Engineer: What surface does this minibinder cover on its target, a bacterial phosphoribosyl-ATP diphosphatase?

The target sequence is MQTLAQTVQDSAQSNNEKSYTKYLLTEGIEKITKKYGEEAFEVVIEAIKGDKKAFVSEVADELYHLFVLMHALGVDFSEIEAELARRHHKRNNFKG

The 94-residue starting design is SSPIEKLEAARDKAIAKLENGEDVSDDELLNVAKKAFGPSEKKEKEFLKAYKERRKKKSDKDAKALAKAVIQMMAEKGEIYLFFKAQAEKIKNQ

The two are predicted to dock like this:
């Protein structure tokens, strides 16, 4: 997770005008979000198919686009971790 | 109601049927998928094909477990997608 986040950060700051990450960041958040949603659905489809190699490939595509989106929004991974912790605590306390 | 609330309602309705021992239809599965990811005829066809092929190999009990797992996964990923979609729309309107 941290290695992928660093790879996206490095690509975003690269001098390579033709990098796909720079292309996505230039196209903007709507484009990046659409790509993320498409990959998220493909992950569901591959999970159902049971082809582990294809599933791993789609998960990598999904995570890549998610980290590009997080970079574009200025969202750090720690903010996601904090939100997940809040959701876990809320579900456990609400069970009654 | 928000798109996330509509997705959660569709998830809960489908899950409740499965927990009552009923099957869910293809249209009910697609309803969850559309609410989670937006309409996409191509991906919806691919999804149903994959689901039906996997379901054929399952006992009745395992088919319901498969449907429940698929619905929950779509809802969880859809909530993340819909959150970011809403953020993107706010930025567009600035």
């Amino acid at each position: 997770m941290q290695t992928l986040a660093q790879t996206v950060q490095d690509s975003a700051q690269s001098n390579n005008e033709k990098s796909y990450t720079k292309y996505l960041l230039t196209e903007g958040i709507e484009k990046i979000t659409k790509k993320y949603g498409e990959e998220a659905f493909e992950v569901v489809i591959e999970a159902i198919k049971g082809d582990k190699k294809a599933f791993v490939s789609e998960v990598a595509d999904e995570l890549y686009h998610l980290f590009v989106l997080m970079h574009a929004l200025g969202v750090d991974f720690s903010e996601i971790e904090a939100e997940l912790a809040r959701r876990h605590h809320k579900r456990n306390n609400f069970k009654g | 109601s928000s798109p996330i609330e509509k997705l959660e309602a569709a998830r809960d309705k489908a899950i409740a049927k499965l927990e009552n021992g009923e099957d869910v239809s293809d249209d009910e599965l697609l309803n969850v998928a559309k609410k989670a990811f937006g309409p996409s005829e191509k991906k919806e066809k691919e999804f149903l094909k994959a689901y039906k092929e996997r379901r054929k190999k399952k006992s009745d009990k395992d088919a319901k477990a498969l449907a429940k797992a698929v619905i929950q996964m779509m809802a969880e990923k859809g909530e993340i997608y819909l959150f970011f979609k809403a953020q993107a729309e706010k930025i567009k309107n600035q």

Analyst: It covers a helical face where the target's Tyr36, Phe41, Val44, Ile45 and Ile48 form a hydrophobic strip, with a leucine-rich patch nearby and charged residues around the edges. The binder meets it with helices 2, 3 and 4. Every structure here is predicted, and every change in binding is calculated from those structures rather than measured. Each trial edits the best design so far, the incumbent, and is compared with it.

Engineer: The first trial puts arginine in place of Glu46 on binder helix 3 and tyrosine in place of Gln87 on helix 4. What happens?

Analyst: Computed binding is about the same, so the starting design stays. Arg46 avoids a like charge, the target's Glu46, and trades a salt bridge with target Lys49 for one with Glu42. Tyr87 rests against target Leu73 and Val75, where glutamine only grazed Leu73. These plausible contacts bring no net gain.

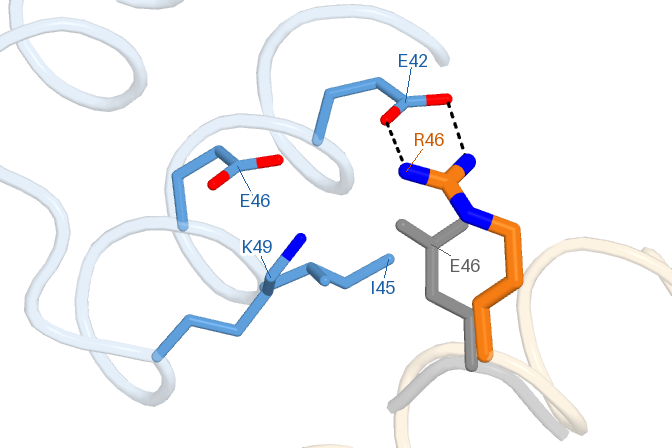
Arginine (orange) in place of Glu46 (gray), with target Glu42, Ile45, Glu46 and Lys49 in blue. The close-ups each come from a single predicted structure, whose polar contacts are dashed; the description keeps to bonds found in a majority of the models.

Engineer: What about aspartate in place of Glu76 and tryptophan in place of Phe83, both on helix 4?

Analyst: The pair ranks higher and becomes the incumbent. Phe83 had no lasting contact, whereas the larger tryptophan reaches target Val75 and Glu83. Neither acid at 76 holds a contact. Elsewhere, binder Glu79 gains a backbone hydrogen bond with target Arg87. The indole's reach is a likely explanation, though neither edit is tested alone.

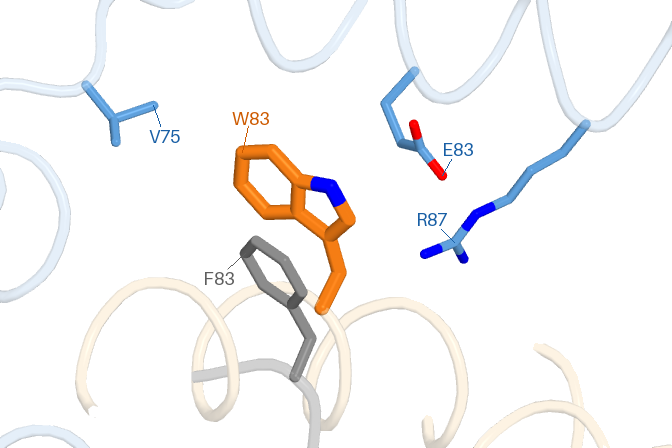
Tryptophan in place of Phe83, with target Val75, Glu83 and Arg87.

Engineer: Next is lysine in place of Arg54 on helix 3, with tyrosine in place of Glu79 on helix 4.

Analyst: Predicted affinity is higher, and both edits carry forward. Lys54 still lies against target Ile48, though here without arginine's hydrogen bond to its backbone. Position 79 gives up salt bridges with target Arg87 and Arg91; instead, the tyrosine lies along Glu83 and Arg87 and hydrogen-bonds to Glu83. Binder Asp76 now pairs with Arg87. A ring with a polar tip may suit these long charged side chains, but the credit belongs to the pair.

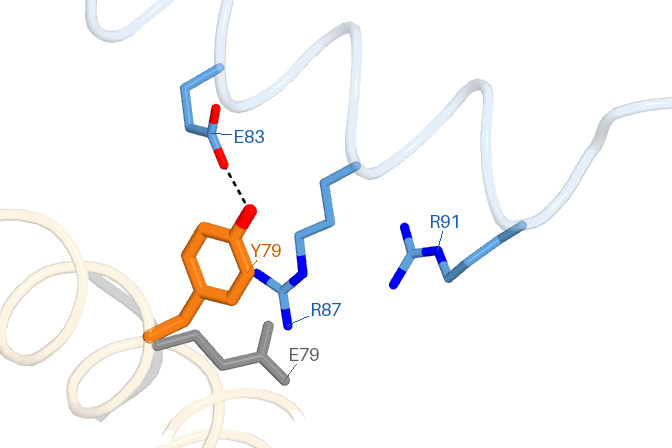
Tyrosine in place of Glu79, with target Glu83, Arg87 and Arg91.

Engineer: And lysine in place of Tyr79, by itself?

Analyst: Computed binding goes down, so tyrosine stays. Lysine finds no stable partner, the ring's contacts with target Glu83 and Arg87 vanish, and binder Asp76 loses its salt bridge. A flexible positive side chain probably fits poorly beside the target's arginines.

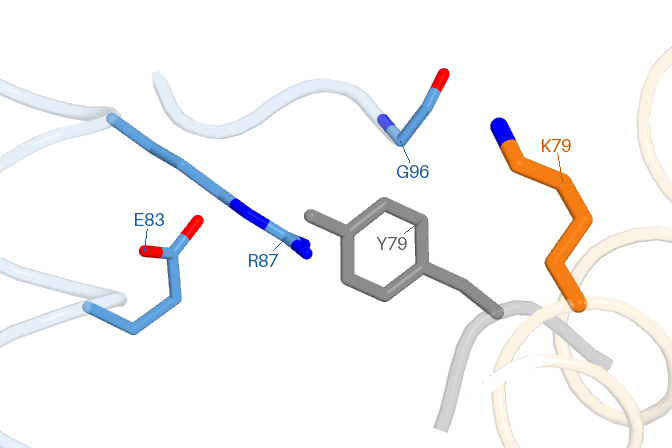
Lysine in place of Tyr79, with target Glu83, Arg87 and Gly96.

Engineer: How does helix 4 fare with isoleucine in place of Met73 and glutamate in place of Tyr79?

Analyst: That combination is disfavored by the calculation and is dropped. Methionine reached target Val44 and Ala47, while the shorter, branched isoleucine only brushes Val44. Glutamate makes scant contact with target Arg87 and does not recover its earlier salt bridges. Either edit could be responsible.

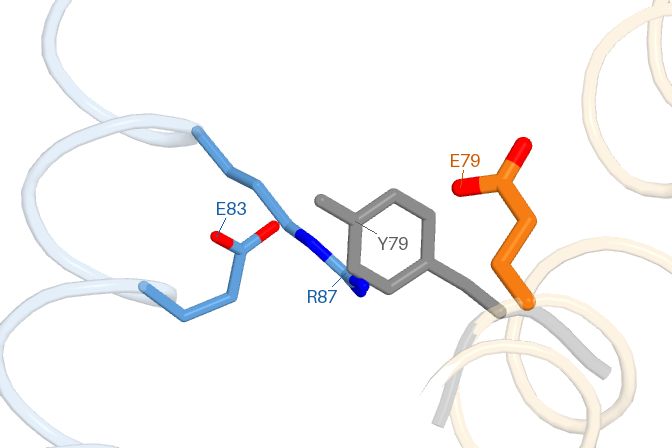
Glutamate in place of Tyr79, with target Glu83 and Arg87.

Engineer: On helix 1, what does glycine in place of Glu8 do?

Analyst: It ranks lower, and Glu8 is kept. The glutamate formed a salt bridge with target Arg87, which glycine cannot make. Glycine also tends to destabilize helices, so the cost may reflect both lost charge and a looser backbone.

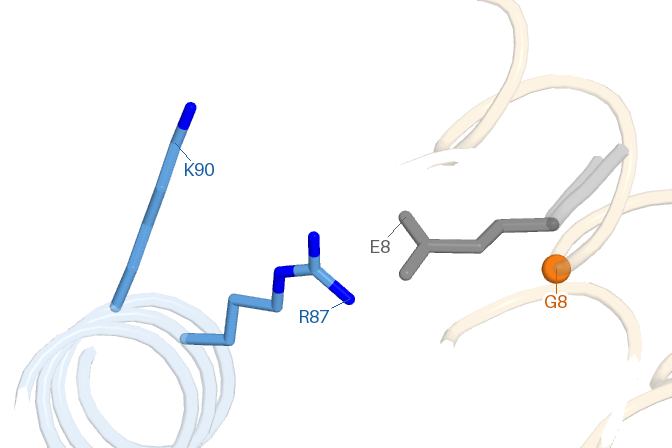
Glycine in place of Glu8, with target Arg87 and Lys90.

Engineer: What about leucine in place of Phe37, on helix 2?

Analyst: Predicted affinity is far lower, so the incumbent stands. Phenylalanine spans target Ala40, Phe41 and Val44; leucine keeps the first two but misses Val44. Farther away, binder Asp76 loses its salt bridge and Tyr79 its hydrogen bond to target Glu83. The ring's size and flat shape may help seat the whole binder.

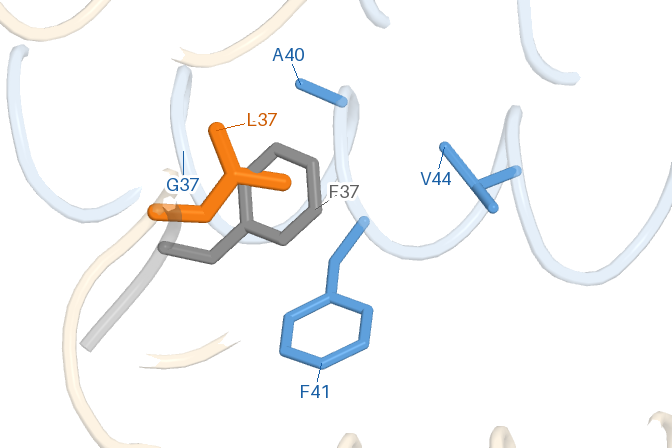
Leucine in place of Phe37, with target Gly37, Ala40, Phe41 and Val44.

Engineer: And phenylalanine in place of Met74, on helix 4?

Analyst: It ranks about level, and methionine stays. The ring keeps the contact with target Val44 and adds Phe41, but binder Phe37 loses Val44, and helix 3 gives up some packing. It seems to redistribute contact over a patch that is already occupied.

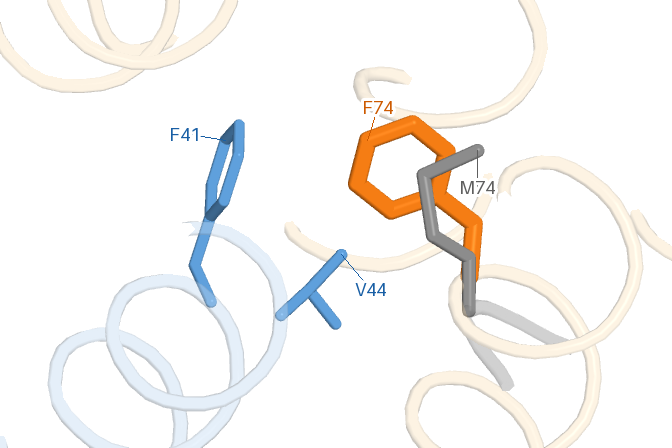
Phenylalanine in place of Met74, with target Phe41 and Val44.

Engineer: Next comes isoleucine in place of Phe37, with leucine in place of Lys85 on helix 4.

Analyst: Computed binding goes down sharply, and neither is kept. Isoleucine touches target Gly37, Ala40 and Phe41 but misses Val44. Leu85 meets target Thr33, as lysine did. The resemblance to the Leu37 result points toward the missing ring, although a cost at 85 cannot be excluded.

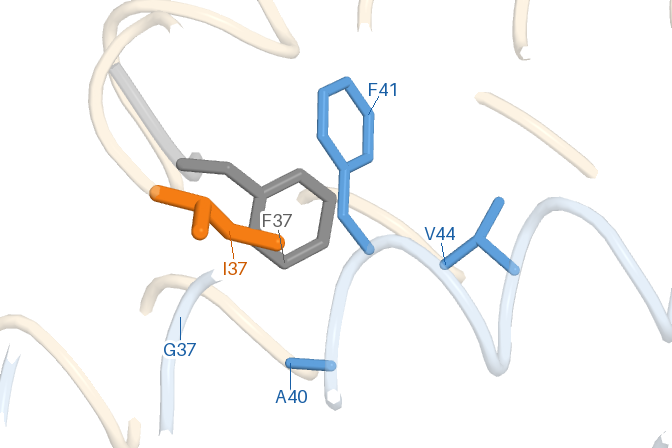
Isoleucine in place of Phe37, with target Gly37, Ala40, Phe41 and Val44.

Engineer: What follows from glutamate in place of Arg11 on helix 1 and asparagine in place of Asp76 on helix 4?

Analyst: The pair is strongly disfavored by the calculation, leaving the incumbent unchanged. Arg11 sat near target Arg87 and Arg91, so reversing its charge looks attractive, yet glutamate engages neither. Neutral Asn76 loses the salt bridge with Arg87, and binder Tyr79 loses its hydrogen bond. Those losses may outweigh any relief from repulsion, but the edits cannot be judged separately.

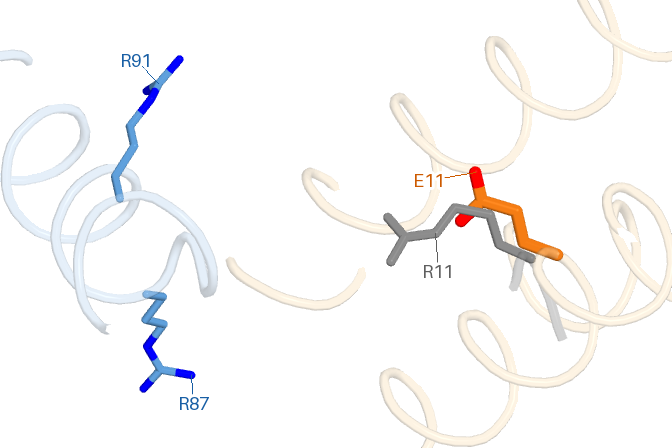
Glutamate in place of Arg11, with target Arg87 and Arg91.

Engineer: What about lysine in place of Ala16, on helix 1?

Analyst: Computed binding goes up, making this the incumbent. Neither alanine nor lysine holds a contact with the target, so local contacts do not explain it. Elsewhere, the binder's loop residue Pro39 meets target Phe41 and its Ile80 reaches target Leu84, while helix 3 sheds some packing. A small shift in seating is possible.

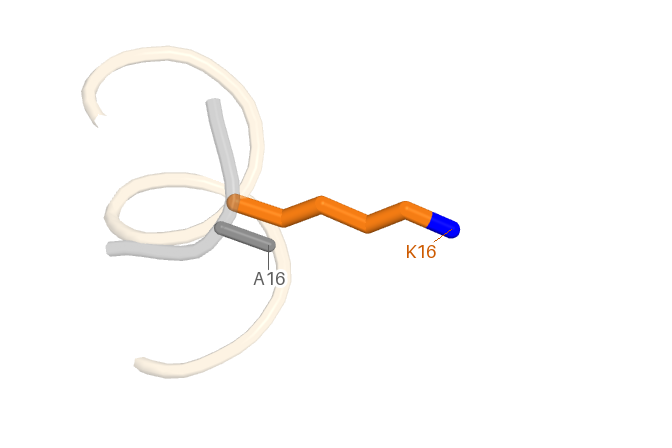
Lysine in place of Ala16, with no target residue near enough to draw.

Engineer: And valine in place of Ile80, on binder helix 4?

Analyst: Predicted affinity is lower, so isoleucine remains. Valine keeps target Tyr36 but no longer reaches Leu84. Isoleucine's extra carbon apparently lets it bridge the two.

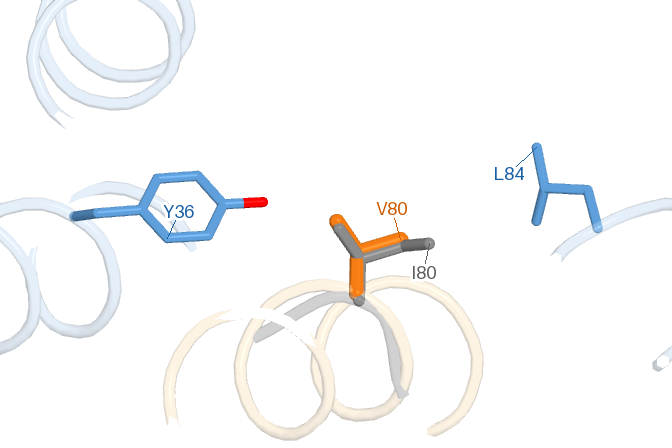
Valine in place of Ile80, with target Tyr36 and Leu84.

Engineer: How does valine in place of Lys85 compare?

Analyst: It ranks lower and is set aside. Lysine lies against target Thr33, which valine only skims, and the new contacts of binder Pro39 and Ile80 disappear. Lysine's long hydrocarbon stem may supply reach, and valine is also less suited to a helix.

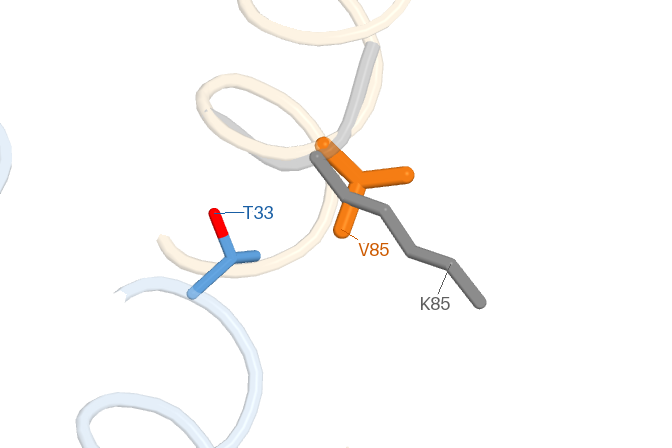
Valine in place of Lys85, with target Thr33.

Engineer: What about threonine in place of Ala50 on helix 3, together with valine in place of Ile80?

Analyst: That design ranks far lower, so both are discarded. Alanine touched target Lys49, and threonine adds Ile45 and Ile48. However, Val80 again misses target Leu84, and binder Asp76 loses its salt bridge. The drop exceeds that for valine alone, suggesting that threonine adds a cost in this pairing, perhaps by crowding a close approach between helices.

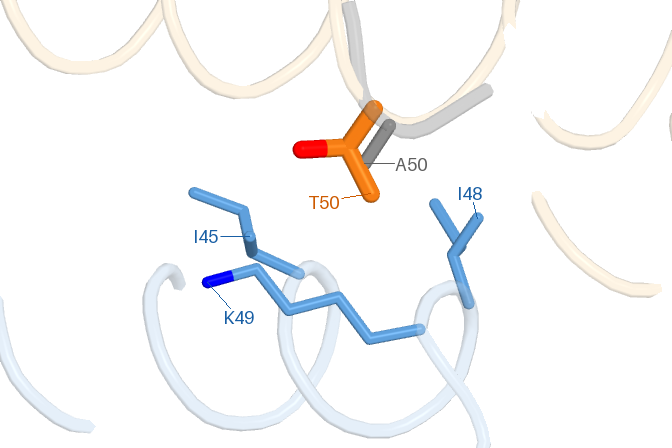
Threonine in place of Ala50, with target Ile45, Ile48 and Lys49.

Engineer: Next is alanine in place of Tyr51 on helix 3, with valine in place of Tyr79.

Analyst: Predicted affinity is much lower, and the incumbent holds. Position 51 only grazes target Ile48 either way. Valine loses tyrosine's hold on target Glu83 and hardly reaches Arg87, while binder Asp76 loses its salt bridge. That fits the other replacements of Tyr79, though removing Tyr51 could also affect the binder's own packing.

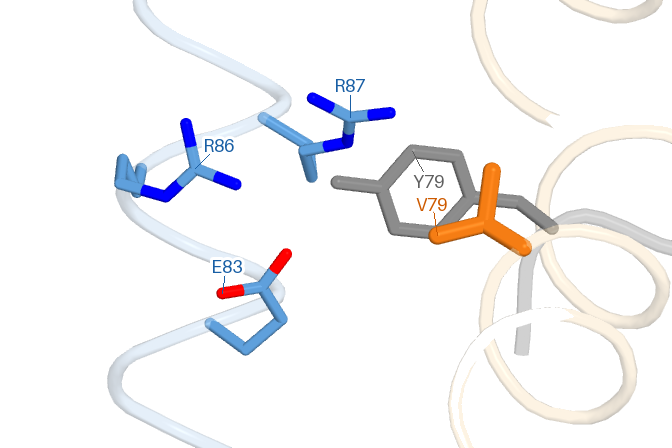
Valine in place of Tyr79, with target Glu83, Arg86 and Arg87.

Engineer: And phenylalanine in place of Glu8, on helix 1?

Analyst: Computed binding goes down steeply, so glutamate stays. In this incumbent Glu8 only brushes target Arg87, and phenylalanine has no lasting contact. Binder Pro39 and Ile80 lose target Phe41 and Leu84, respectively. The contacts do not fully explain so large a drop, but both replacements of Glu8 suggest that negative charge is useful here.

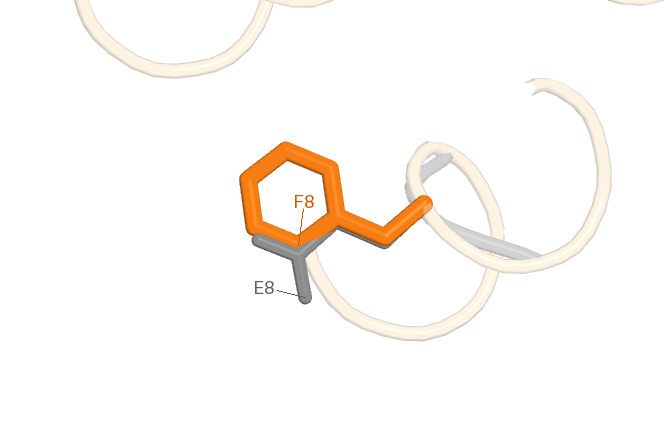
Phenylalanine in place of Glu8, with the old binder overlaid on the new pose and no target residue near enough to draw.

Engineer: Which design is best overall?

Analyst: The one carrying Lys16, Lys54, Asp76, Tyr79 and Trp83. It ranks far higher than the start, and its interface is predicted with confidence.

Its sequence is SSPIEKLEAARDKAIKKLENGEDVSDDELLNVAKKAFGPSEKKEKEFLKAYKEKRKKKSDKDAKALAKAVIQMMADKGYIYLWFKAQAEKIKNQ

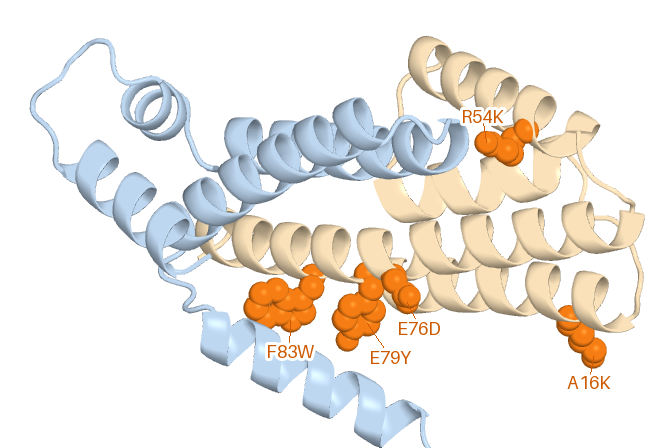
The final complex, with the target pale blue, the binder pale orange and side chains that differ from the start as orange spheres.

Engineer: What does this target want from a binder?

Analyst: The predictions favor a hydrophobic center with enough reach. Binder Phe37 spans target Ala40, Phe41 and Val44, Met73 reaches Val44 and Ala47, and binder Ile80 bridges target Tyr36 and Leu84. The binder's Phe47, Tyr81 and Phe84 also make broad contact, though no trial tests them.

Around target Glu83 and Arg87, they favor tyrosine at binder position 79 and an acid at 8. Asp76 and Trp83 fit there too, with support only from paired edits. They also prefer lysine to valine at 85, lysine to alanine at 16 and, probably, a small residue at 50.

The changes to avoid, by these predictions, are replacing the rings at 37 and 79, shortening Ile80 and stripping acids from around target Arg87. Extra contacts from bulkier residues at 50, 74 or 87 bring no computed gain in the designs tried.